Mutating a minibinder against an Actinomycetes membrane protein

The target is a membrane protein from Actinomycetes, or possibly one domain of it: MIEATEIGNPLHVTTPPNDPSATTAATTDDGPDPDAITSLTDVVRPDGPRPVAHALASVEELSAVDAPAGQLADLVNGAIPTAVLDVLRGRWLGHPLHPVLVTVPIGAWMAVPVLDLTGQRIAAQRLVAFGIAAALPASITGLAEYTTLDTAQRRVAVVHMAANTVSLGCLARSWWHRHNGFALRGGGWSLAGLAISGVAGALGGHLSYSQSAGVLRER

The starting binder has this sequence: KKKEEEEEKEYFLLFLLSKINFFFQVSIVKDSGVKNPRVYKILLLVHFFFYYSLFKFFYKERKR

Computed backbone of the complex, before any changes:
């Protein structure tokens, strides 16, 4: 008559309490190690693949522009007294001027499609011209900030300036077509210029934030 | 506290510039003979949404 002995200790003796500390998975998240830093998708992951992030990283590696970018910075520093550069940089306000001034031309160009769609041809043409005129002081303040950038930042800034130059060309061509009576062509060119400005501005702002974040984390 | 002061300067500058920008836009549109009040209403809405989006963008950048 055997009793109950079997109950005592099921030989569930799966001895190995030393489960491998295999919670490896937990290990790779946002630790401060360099691998965590290279994972930009952790910052913007909700949007899926990041071809924009790849393009931005490629621009940051464009060493071919370093010589002309340095020449431009030297030219600006040589042509404009430091006291004037400091005013243009917004030192008297305690805030940079360029990001604020750039909203004037873009805001004006946002109104142009409304005027085109409502048949206000003269108003649209004049607002295109106003935006071009406002872009000049915004560009000048951008050049003043450009002279404070390091080599890697200049690479991004040159691309940003090139894109905005193309955008201004589109807006100038829009004005010329409108002046010569071709309102539809003018509308198309101003939309193209606005789109290029919007994309360049958004990318430029994101790049400045991303570069700044990268610098802070390396410290 | 310093962070709040920087935010206040940015919002104040954007607000001030948005008023000046709209004033010039309306003046140009008025001088061009536009009288339809619906056009001005749409311009105001576009202007508002543009600067509102900028305020939200700058707020998001400041939180990082």
């Amino acid at each position: 008559m055997i009793e109950a002995t079997e109950i005592g200790n099921p030989l569930h003796v799966t001895t190995p309490p030393n489960d491998p500390s295999a919670t490896t998975a937990a290990t790779t998240d946002d630790g401060p190690d360099p691998d965590a830093i290279t994972s930009l998708t952790d910052v913007v992951r909700p949007d899926g693949p990041r071809p924009v992030a790849h393009a931005l990283a490629s621009v940051e590696e464009l060493s071919a522009v370093d010589a002309p970018a340095g020449q431009l910075a030297d030219l600006v520093n040589g042509a404009i007294p430091t006291a004037v550069l400091d005013v243009l940089r917004g030192r008297w306000l305690g805030h940079p001027l360029h990001p604020v001034l750039v909203t004037v031309p873009i805001g004006a160009w946002m109104a142009v499609p409304v005027l085109d769609l409502t048949g206000q041809r003269i108003a649209a043409q004049r607002l295109v011209a106003f935006g071009i005129a406002a872009a000049l002081p915004a560009s000048i303040t951008g050049l003043a900030e450009y002279t404070t950038l390091d080599t890697a930042q200049r690479r991004v800034a040159v691309v940003h300036m090139a894109a905005n130059t193309v955008s201004l060309g589109c807006l100038a061509r829009s004005w010329w077509h409108r002046h010569n009576g071709f309102a539809l062509r003018g509308g198309g060119w101003s939309l193209a210029g606005l789109a290029i400005s919007g994309v360049a501005g958004a990318l430029g702002g994101h790049l400045s934030y991303s570069q700044s974040a990268g610098v802070l984390r390396e410290r | 506290k310093k962070k709040e002061e920087e935010e206040e300067k940015e919002y104040f500058l954007l607000f001030l510039l948005s008023k000046i920008n709209f004033f010039f836009q309306v003046s140009i549109v008025k001088d061009s003979g536009v009288k339809n009040p619906r056009v001005y209403k749409i311009l105001l809405l576009v202007h508002f949404f543009f600067y509102y989006s900028l305020f939200k963008f700058f707020y998001k950048e400041r939180k990082r």

All structures and outcomes here are computed rather than measured, so each ranking is a prediction about binding.

Mutant 1. The binder mutations I28->E and V29->W together rank far worse than the starting design, which remains the running best. In the binder's first helix, I28 lies against target R126, L127 and F130, while V29 meets target L115 and A123. The mutant cannot be placed reliably on the target, so its contacts are unknown. A charge on this largely nonpolar patch could be costly, as could a bulky indole where a valine fits.

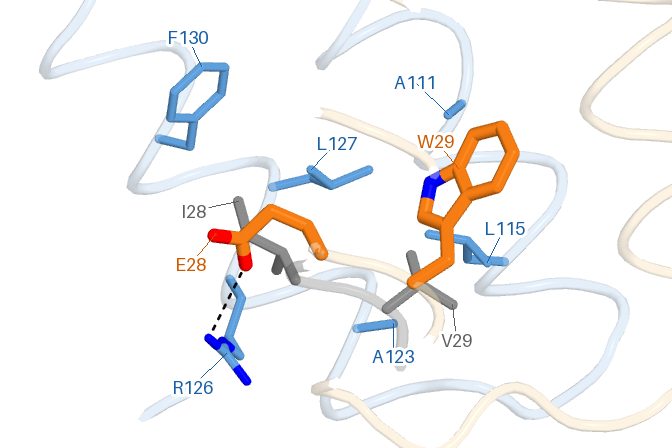
I28->E and V29->W near target L115, A123, R126, L127 and F130, with old side chains in gray, new ones in orange and target residues in blue. In every panel, a dashed line is a polar contact in that particular model; the text follows the consensus of the predictions, so the two can differ.

Mutant 2. Combining E10->A, D31->G and S32->E gives a design that scores far below the running best. Before the change, binder E10 touches target H95, the backbone of binder D31 hydrogen-bonds to target R126, and binder S32 bonds to the same arginine while nestling against target I122 and A123. No dependable arrangement emerges afterward. Glutamate may be too large for the serine's site, and glycine may loosen the end of the helix, but the effects cannot be separated.

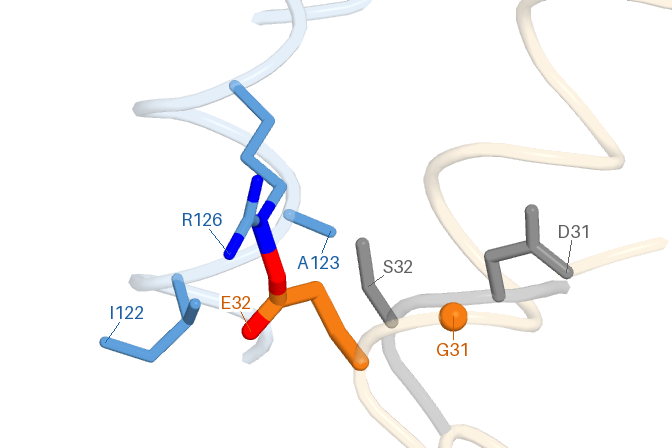
S32->E and D31->G beside target I122, A123 and R126.

Mutant 3. With N21->V and L54->S, the binder ranks worse. Its N21 hydrogen-bonds to the backbone of target V104, and L54, in its second helix, rests on target T103. The mutant's position is uncertain, which leaves only chemistry as a guide: a valine side chain cannot make the hydrogen bond, and serine offers much less nonpolar surface than leucine.

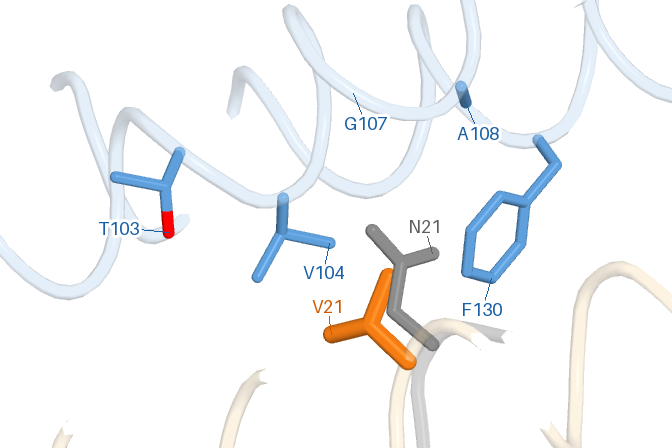
N21->V with target T103, V104, G107 and A108.

Mutant 4. L13->T, E61->Q and R64->M score far above the starting design, and all three are carried forward in the new running best. Binder L13 touches target L93 and V100; T13 keeps V100, leaves L93, and both contacts and hydrogen-bonds to target H95. Binder Q61 and M64 lie against target Y209, as their predecessors do. Elsewhere, binder E6, L14 and L17 gain contacts with target H95, T103 and L101, respectively, while binder D31 loses its backbone bond to target R126. Pairing a small hydroxyl side chain with the histidine is a plausible source of the gain, although the two charges removed near the binder's end may also matter.

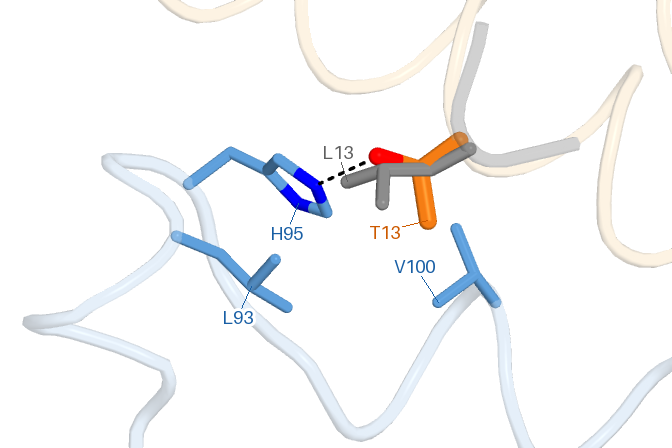
L13->T among target L93, H95 and V100.

Mutant 5. The set E10->V, L43->V and R62->F ranks far worse than the running best. Binder position 10 trades target H95 and V100 for G94. Binder L43 spans target A111, V114 and L115, whereas V43 reaches only L115. Binder F62 merely grazes target G94 and H95, replacing an arginine with no lasting contact. Binder E6 and T13 also let go of target H95, so disruption around that histidine may explain much of the drop.

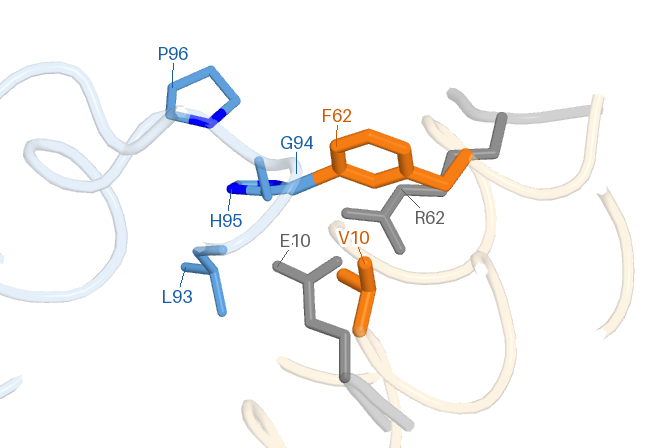
E10->V and R62->F near target G94 and H95, with the old binder overlaid on the new pose.

Mutant 6. Pairing V29->S with L43->T puts the score far below the running best. Binder V29 and L43 approach target L115 from different helices, and between them also cover target A111, V114 and A123. The prediction does not settle on a trustworthy complex for the mutant. Both replacements are smaller and more polar, which probably suits this hydrophobic stretch poorly.

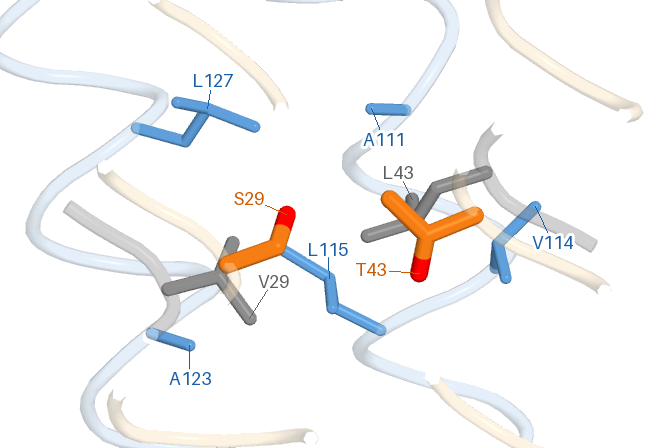
L43->T and V29->S, overlaid on the earlier design's pose, with target A111, V114, L115 and A123.

Mutant 7. F24->L and F50->H rank better, and both join the running best. Binder L24 keeps the phenylalanine's contact with target F130. Binder H50 still lies against target I106, G107 and M110, and now hydrogen-bonds to the backbone of target T103 and G107. Glycine leaves the backbone of a helix accessible, which may favor a ring that can bond as well as pack. Binder F49 also picks up target M110, and binder D31 exchanges a salt bridge with target R126 for a backbone hydrogen bond. Neither mutation is tested alone, so the credit belongs to the pair.

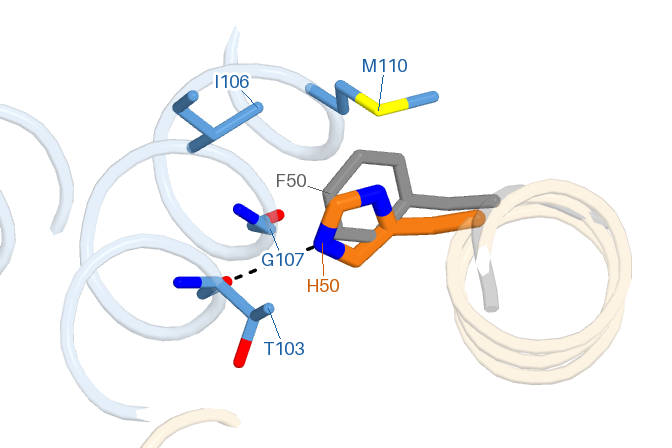
F50->H against target T103, I106, G107 and M110.

Mutant 8. A binder carrying K9->R and Q25->S scores far below the running best. Its position 9 only brushes target L93, G94 and H95 with either side chain. Binder Q25 sits against target A108 and L127, but the shorter serine hardly reaches them. Contacts from binder L43 to target V114 and from binder F49 to target M110 disappear too. Lost reach in the middle of the interface seems the likelier cause.

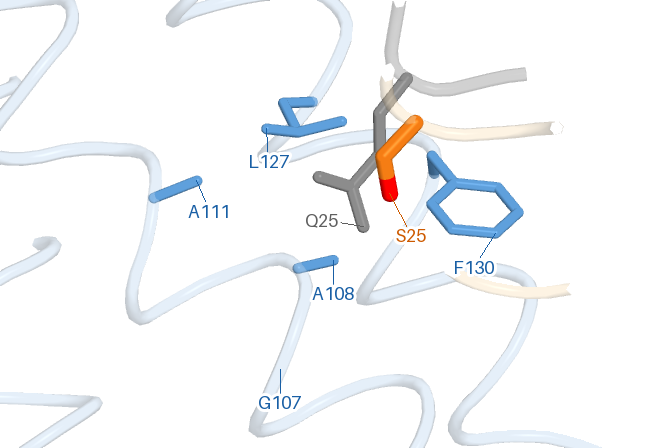
Q25->S facing target A108, L127 and F130.

Mutant 9. T13->L, V39->T and I42->F together rank far worse. Restoring leucine at binder position 13 recovers target L93 and still touches target H95, but forfeits the hydrogen bond. Binder V39 and I42 rest on target T118 and V114, respectively, and their replacements make only glancing contact. Binder E6 and L14 lose their contacts as well. A new hydrogen bond from binder K9 to the backbone of target L93 and a salt bridge from binder D31 to target R126 apparently cannot offset losses at both ends of the interface.

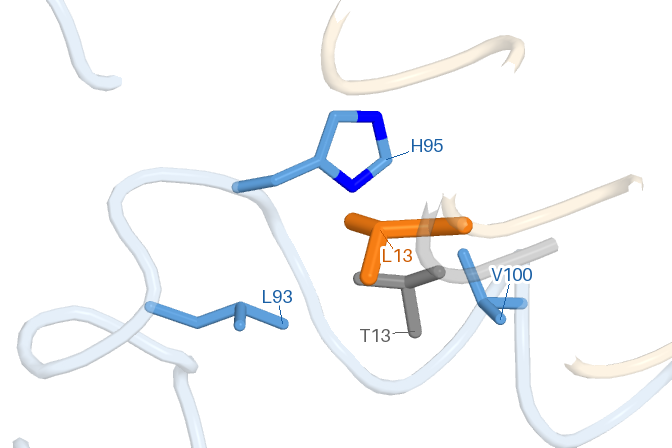
T13->L with target L93, H95 and V100.

Mutant 10. With S32->M and I42->L, the score falls far below the running best, and the binder has no reliable placement. Methionine lacks the hydroxyl that binder S32 offers target R126, and needs more room beside target I122 and A123. Crowding would also fit the glutamate in mutant 2. The change at binder position 42, which contacts target V114, is chemically milder but may contribute.

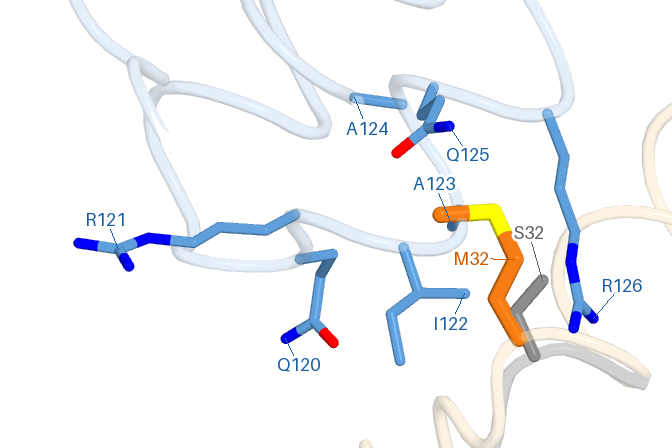
S32->M, overlaid on the earlier design's pose, near target I122, A123 and R126.

Mutant 11. T13->F plus Q25->Y ranks far worse than the running best. Binder F13 touches target L93 in place of H95. Binder Y25 hydrogen-bonds to the backbone of target T103, V104 and A108 and extends its packing to target G107 and F130, while binder N21 gains a bond to target T103. However, binder E6, L14 and L17 lose target H95, T103 and L101, respectively. The large rings may shift the first helix, and a residue rich in contacts does not guarantee a better design.

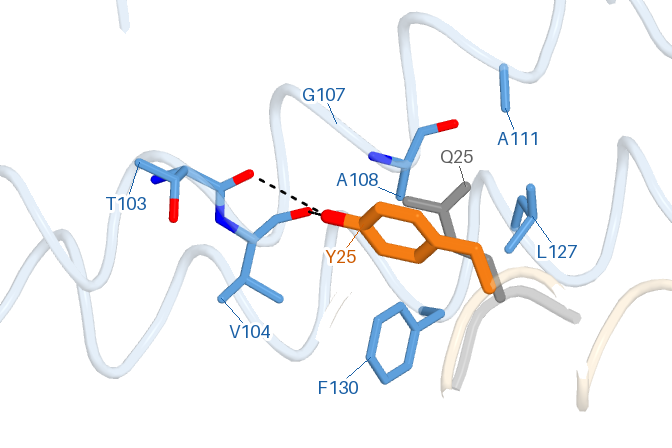
Q25->Y among target T103, V104, G107, A108, L127 and F130.

Mutant 12. Q25->Y, now combined with N21->Q, again scores far below the running best. Binder Q21 bonds to target T103 instead of the V104 backbone. Binder Y25 bonds to the backbone of target V104 and A108 but lacks the glutamine's contact with target L127. Binder L17 comes away from target L101 and V104, and binder H50 loses its bond to target G107. Since binder T13 is unchanged, the result suggests that extra bulk at these central positions is enough to disturb their neighbors.

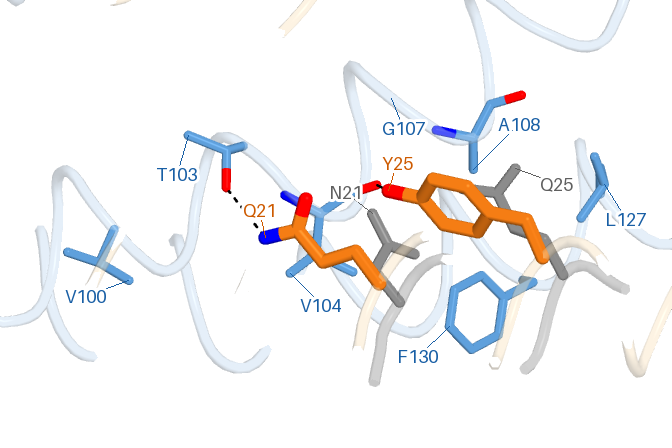
Q25->Y and N21->Q with target T103, V104, A108, L127 and F130.

Mutant 13. The mutations I28->N and H50->Q rank far worse, and the modelled complex is too uncertain to read. Asparagine removes the hydrophobic side chain that binder I28 presents to target R126, L127 and F130, echoing the polar replacement in mutant 1. Glutamine at binder position 50 can still form hydrogen bonds, but has no ring to lay against target I106, G107 and M110. Either loss could be responsible.

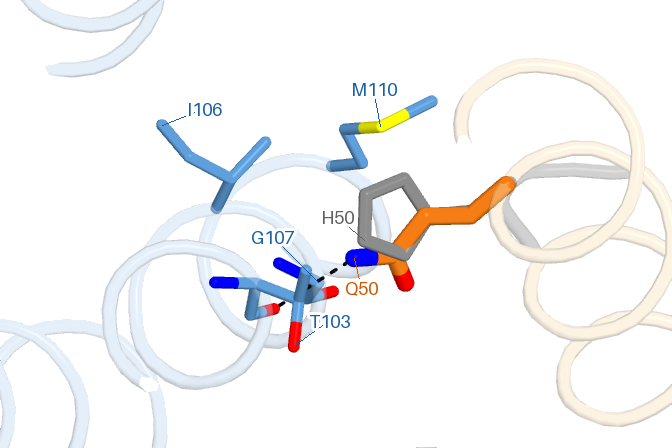
H50->Q beside target T103, I106, G107 and M110.

Mutant 14. S27->K and L54->V score above the running best, and both are carried forward. Binder position 27 has no stable contact with the target before or after, and binder V54 touches target T103 just as leucine does. The contacts do not explain this gain.

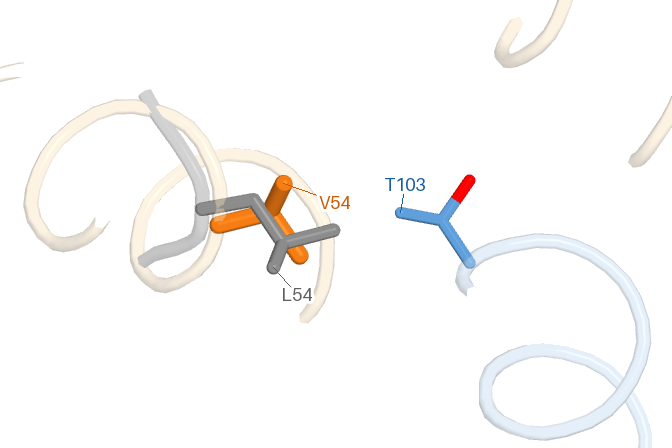
L54->V next to target T103.

Mutant 15. Together, T13->F and N21->Q rank worse than the new running best. Binder Q21 this time preserves the bond to the backbone of target V104. Binder F13 leaves target H95 for W92, L93, L97 and V100. Nearby, binder E6 moves from target H95 to G94, binder K9 bonds to the backbone of target W92, and binder E10 bonds to target H95, while binder L14 loses target V100 and T103. The added nonpolar contact seems a poor exchange for the arrangement around threonine, though Q21 may share the cost.

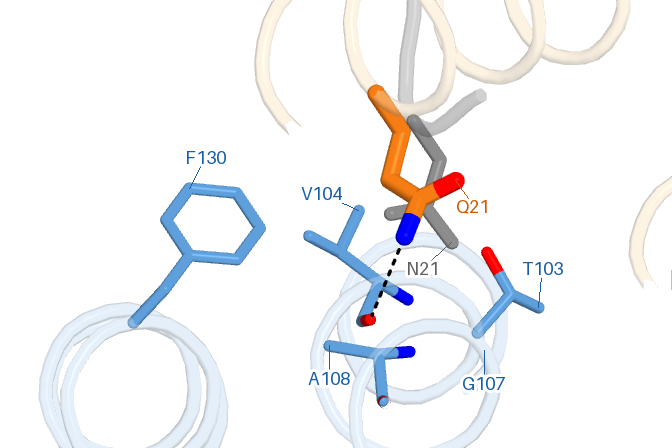
N21->Q near target T103, V104, G107 and A108.

Mutant 16. V29->L with L43->V ranks about level with the running best, which stays as it is. Binder L29 retains target L115 and A123, while binder V43 keeps target A111 but loses V114 and L115. The longer residue may compensate for the shorter one, or valine may simply be tolerated at position 43. Either reading cautions against blaming mutant 5 on L43->V alone.

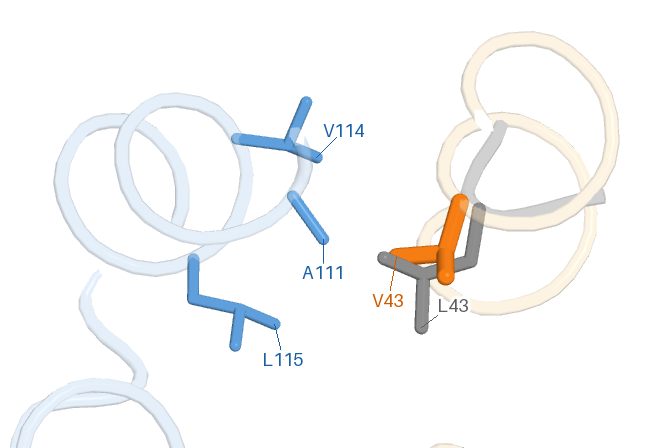
L43->V with target A111, V114 and L115.

Mutant 17. A design with E10->V and Q25->F scores below the running best. Binder V10 still touches target H95, and binder F25 keeps target A108 while exchanging L127 for G107 and F130. Binder K9 and H50 gain contacts with target G94 and T103, respectively, but binder L14 loses target T103 and binder N21 loses its bond to the backbone of target V104. As with tyrosine, a ring at position 25 may make its contacts at its neighbors' expense.

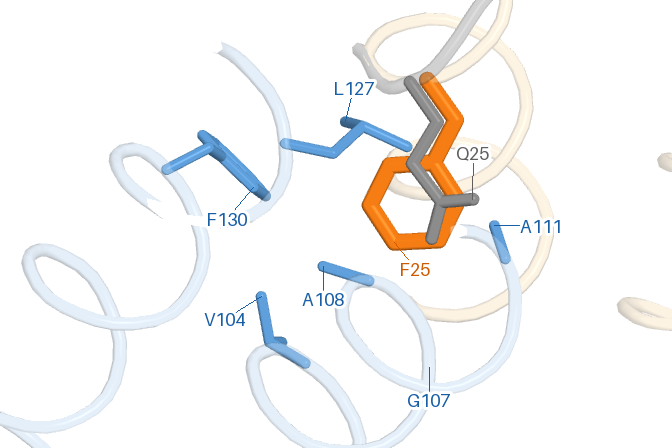
Q25->F among target G107, A108, L127 and F130.

The best design overall is mutant 14, which ranks far better than the start and has a confidently predicted interface. It carries L13->T, F24->L, S27->K, F50->H, L54->V, E61->Q and R64->M.

Its sequence is: KKKEEEEEKEYFTLFLLSKINFFLQVKIVKDSGVKNPRVYKILLLVHFFHYYSVFKFFYKQRKM

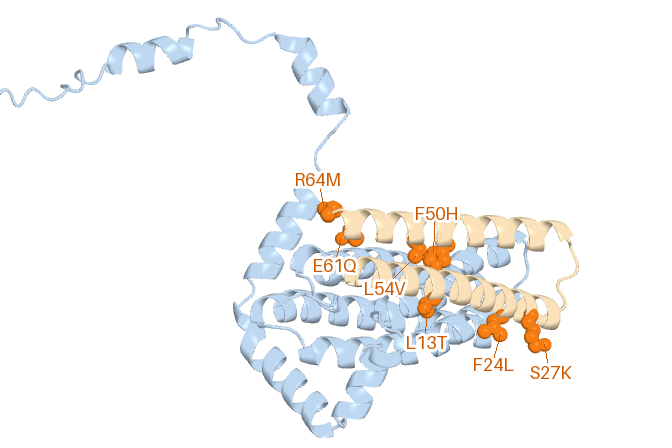
The whole final complex, with the target in pale blue, the binder in pale orange and the side chains that differ from the start as orange spheres.

For this target, the predictions favor two helices with a mostly nonpolar face and a few well-placed hydrogen bonds. On the binder's first helix, L14 and L17 cover target V100, L101 and T103, while L24, I28 and V29 cover the patch around target L115, A123, L127 and F130. On its second, V39, I42, L43 and V46 follow the target from T118 back to M110. Aliphatic side chains suit these sites, with some latitude in size when positions 29 and 43 change together. Farther along, binder Y51 and V54 meet target T103, and binder F57, F58 and Q61 reach target P99, V100, G205 and Y209.

The favored polar residues on the binder are threonine at 13 for target H95, asparagine at 21 for the backbone of target V104, glutamine at 25 to reach target A108 and L127, a small serine at 32 for target R126, and histidine at 50 for the backbone of target T103 and G107. The predictions argue against large hydrophobic residues at binder position 13, valine or glutamine at 21, serine or aromatic rings at 25, polar residues at 28, 29 and 43, and long side chains at 32. Because every mutant combines mutations, these preferences for individual positions remain inferences.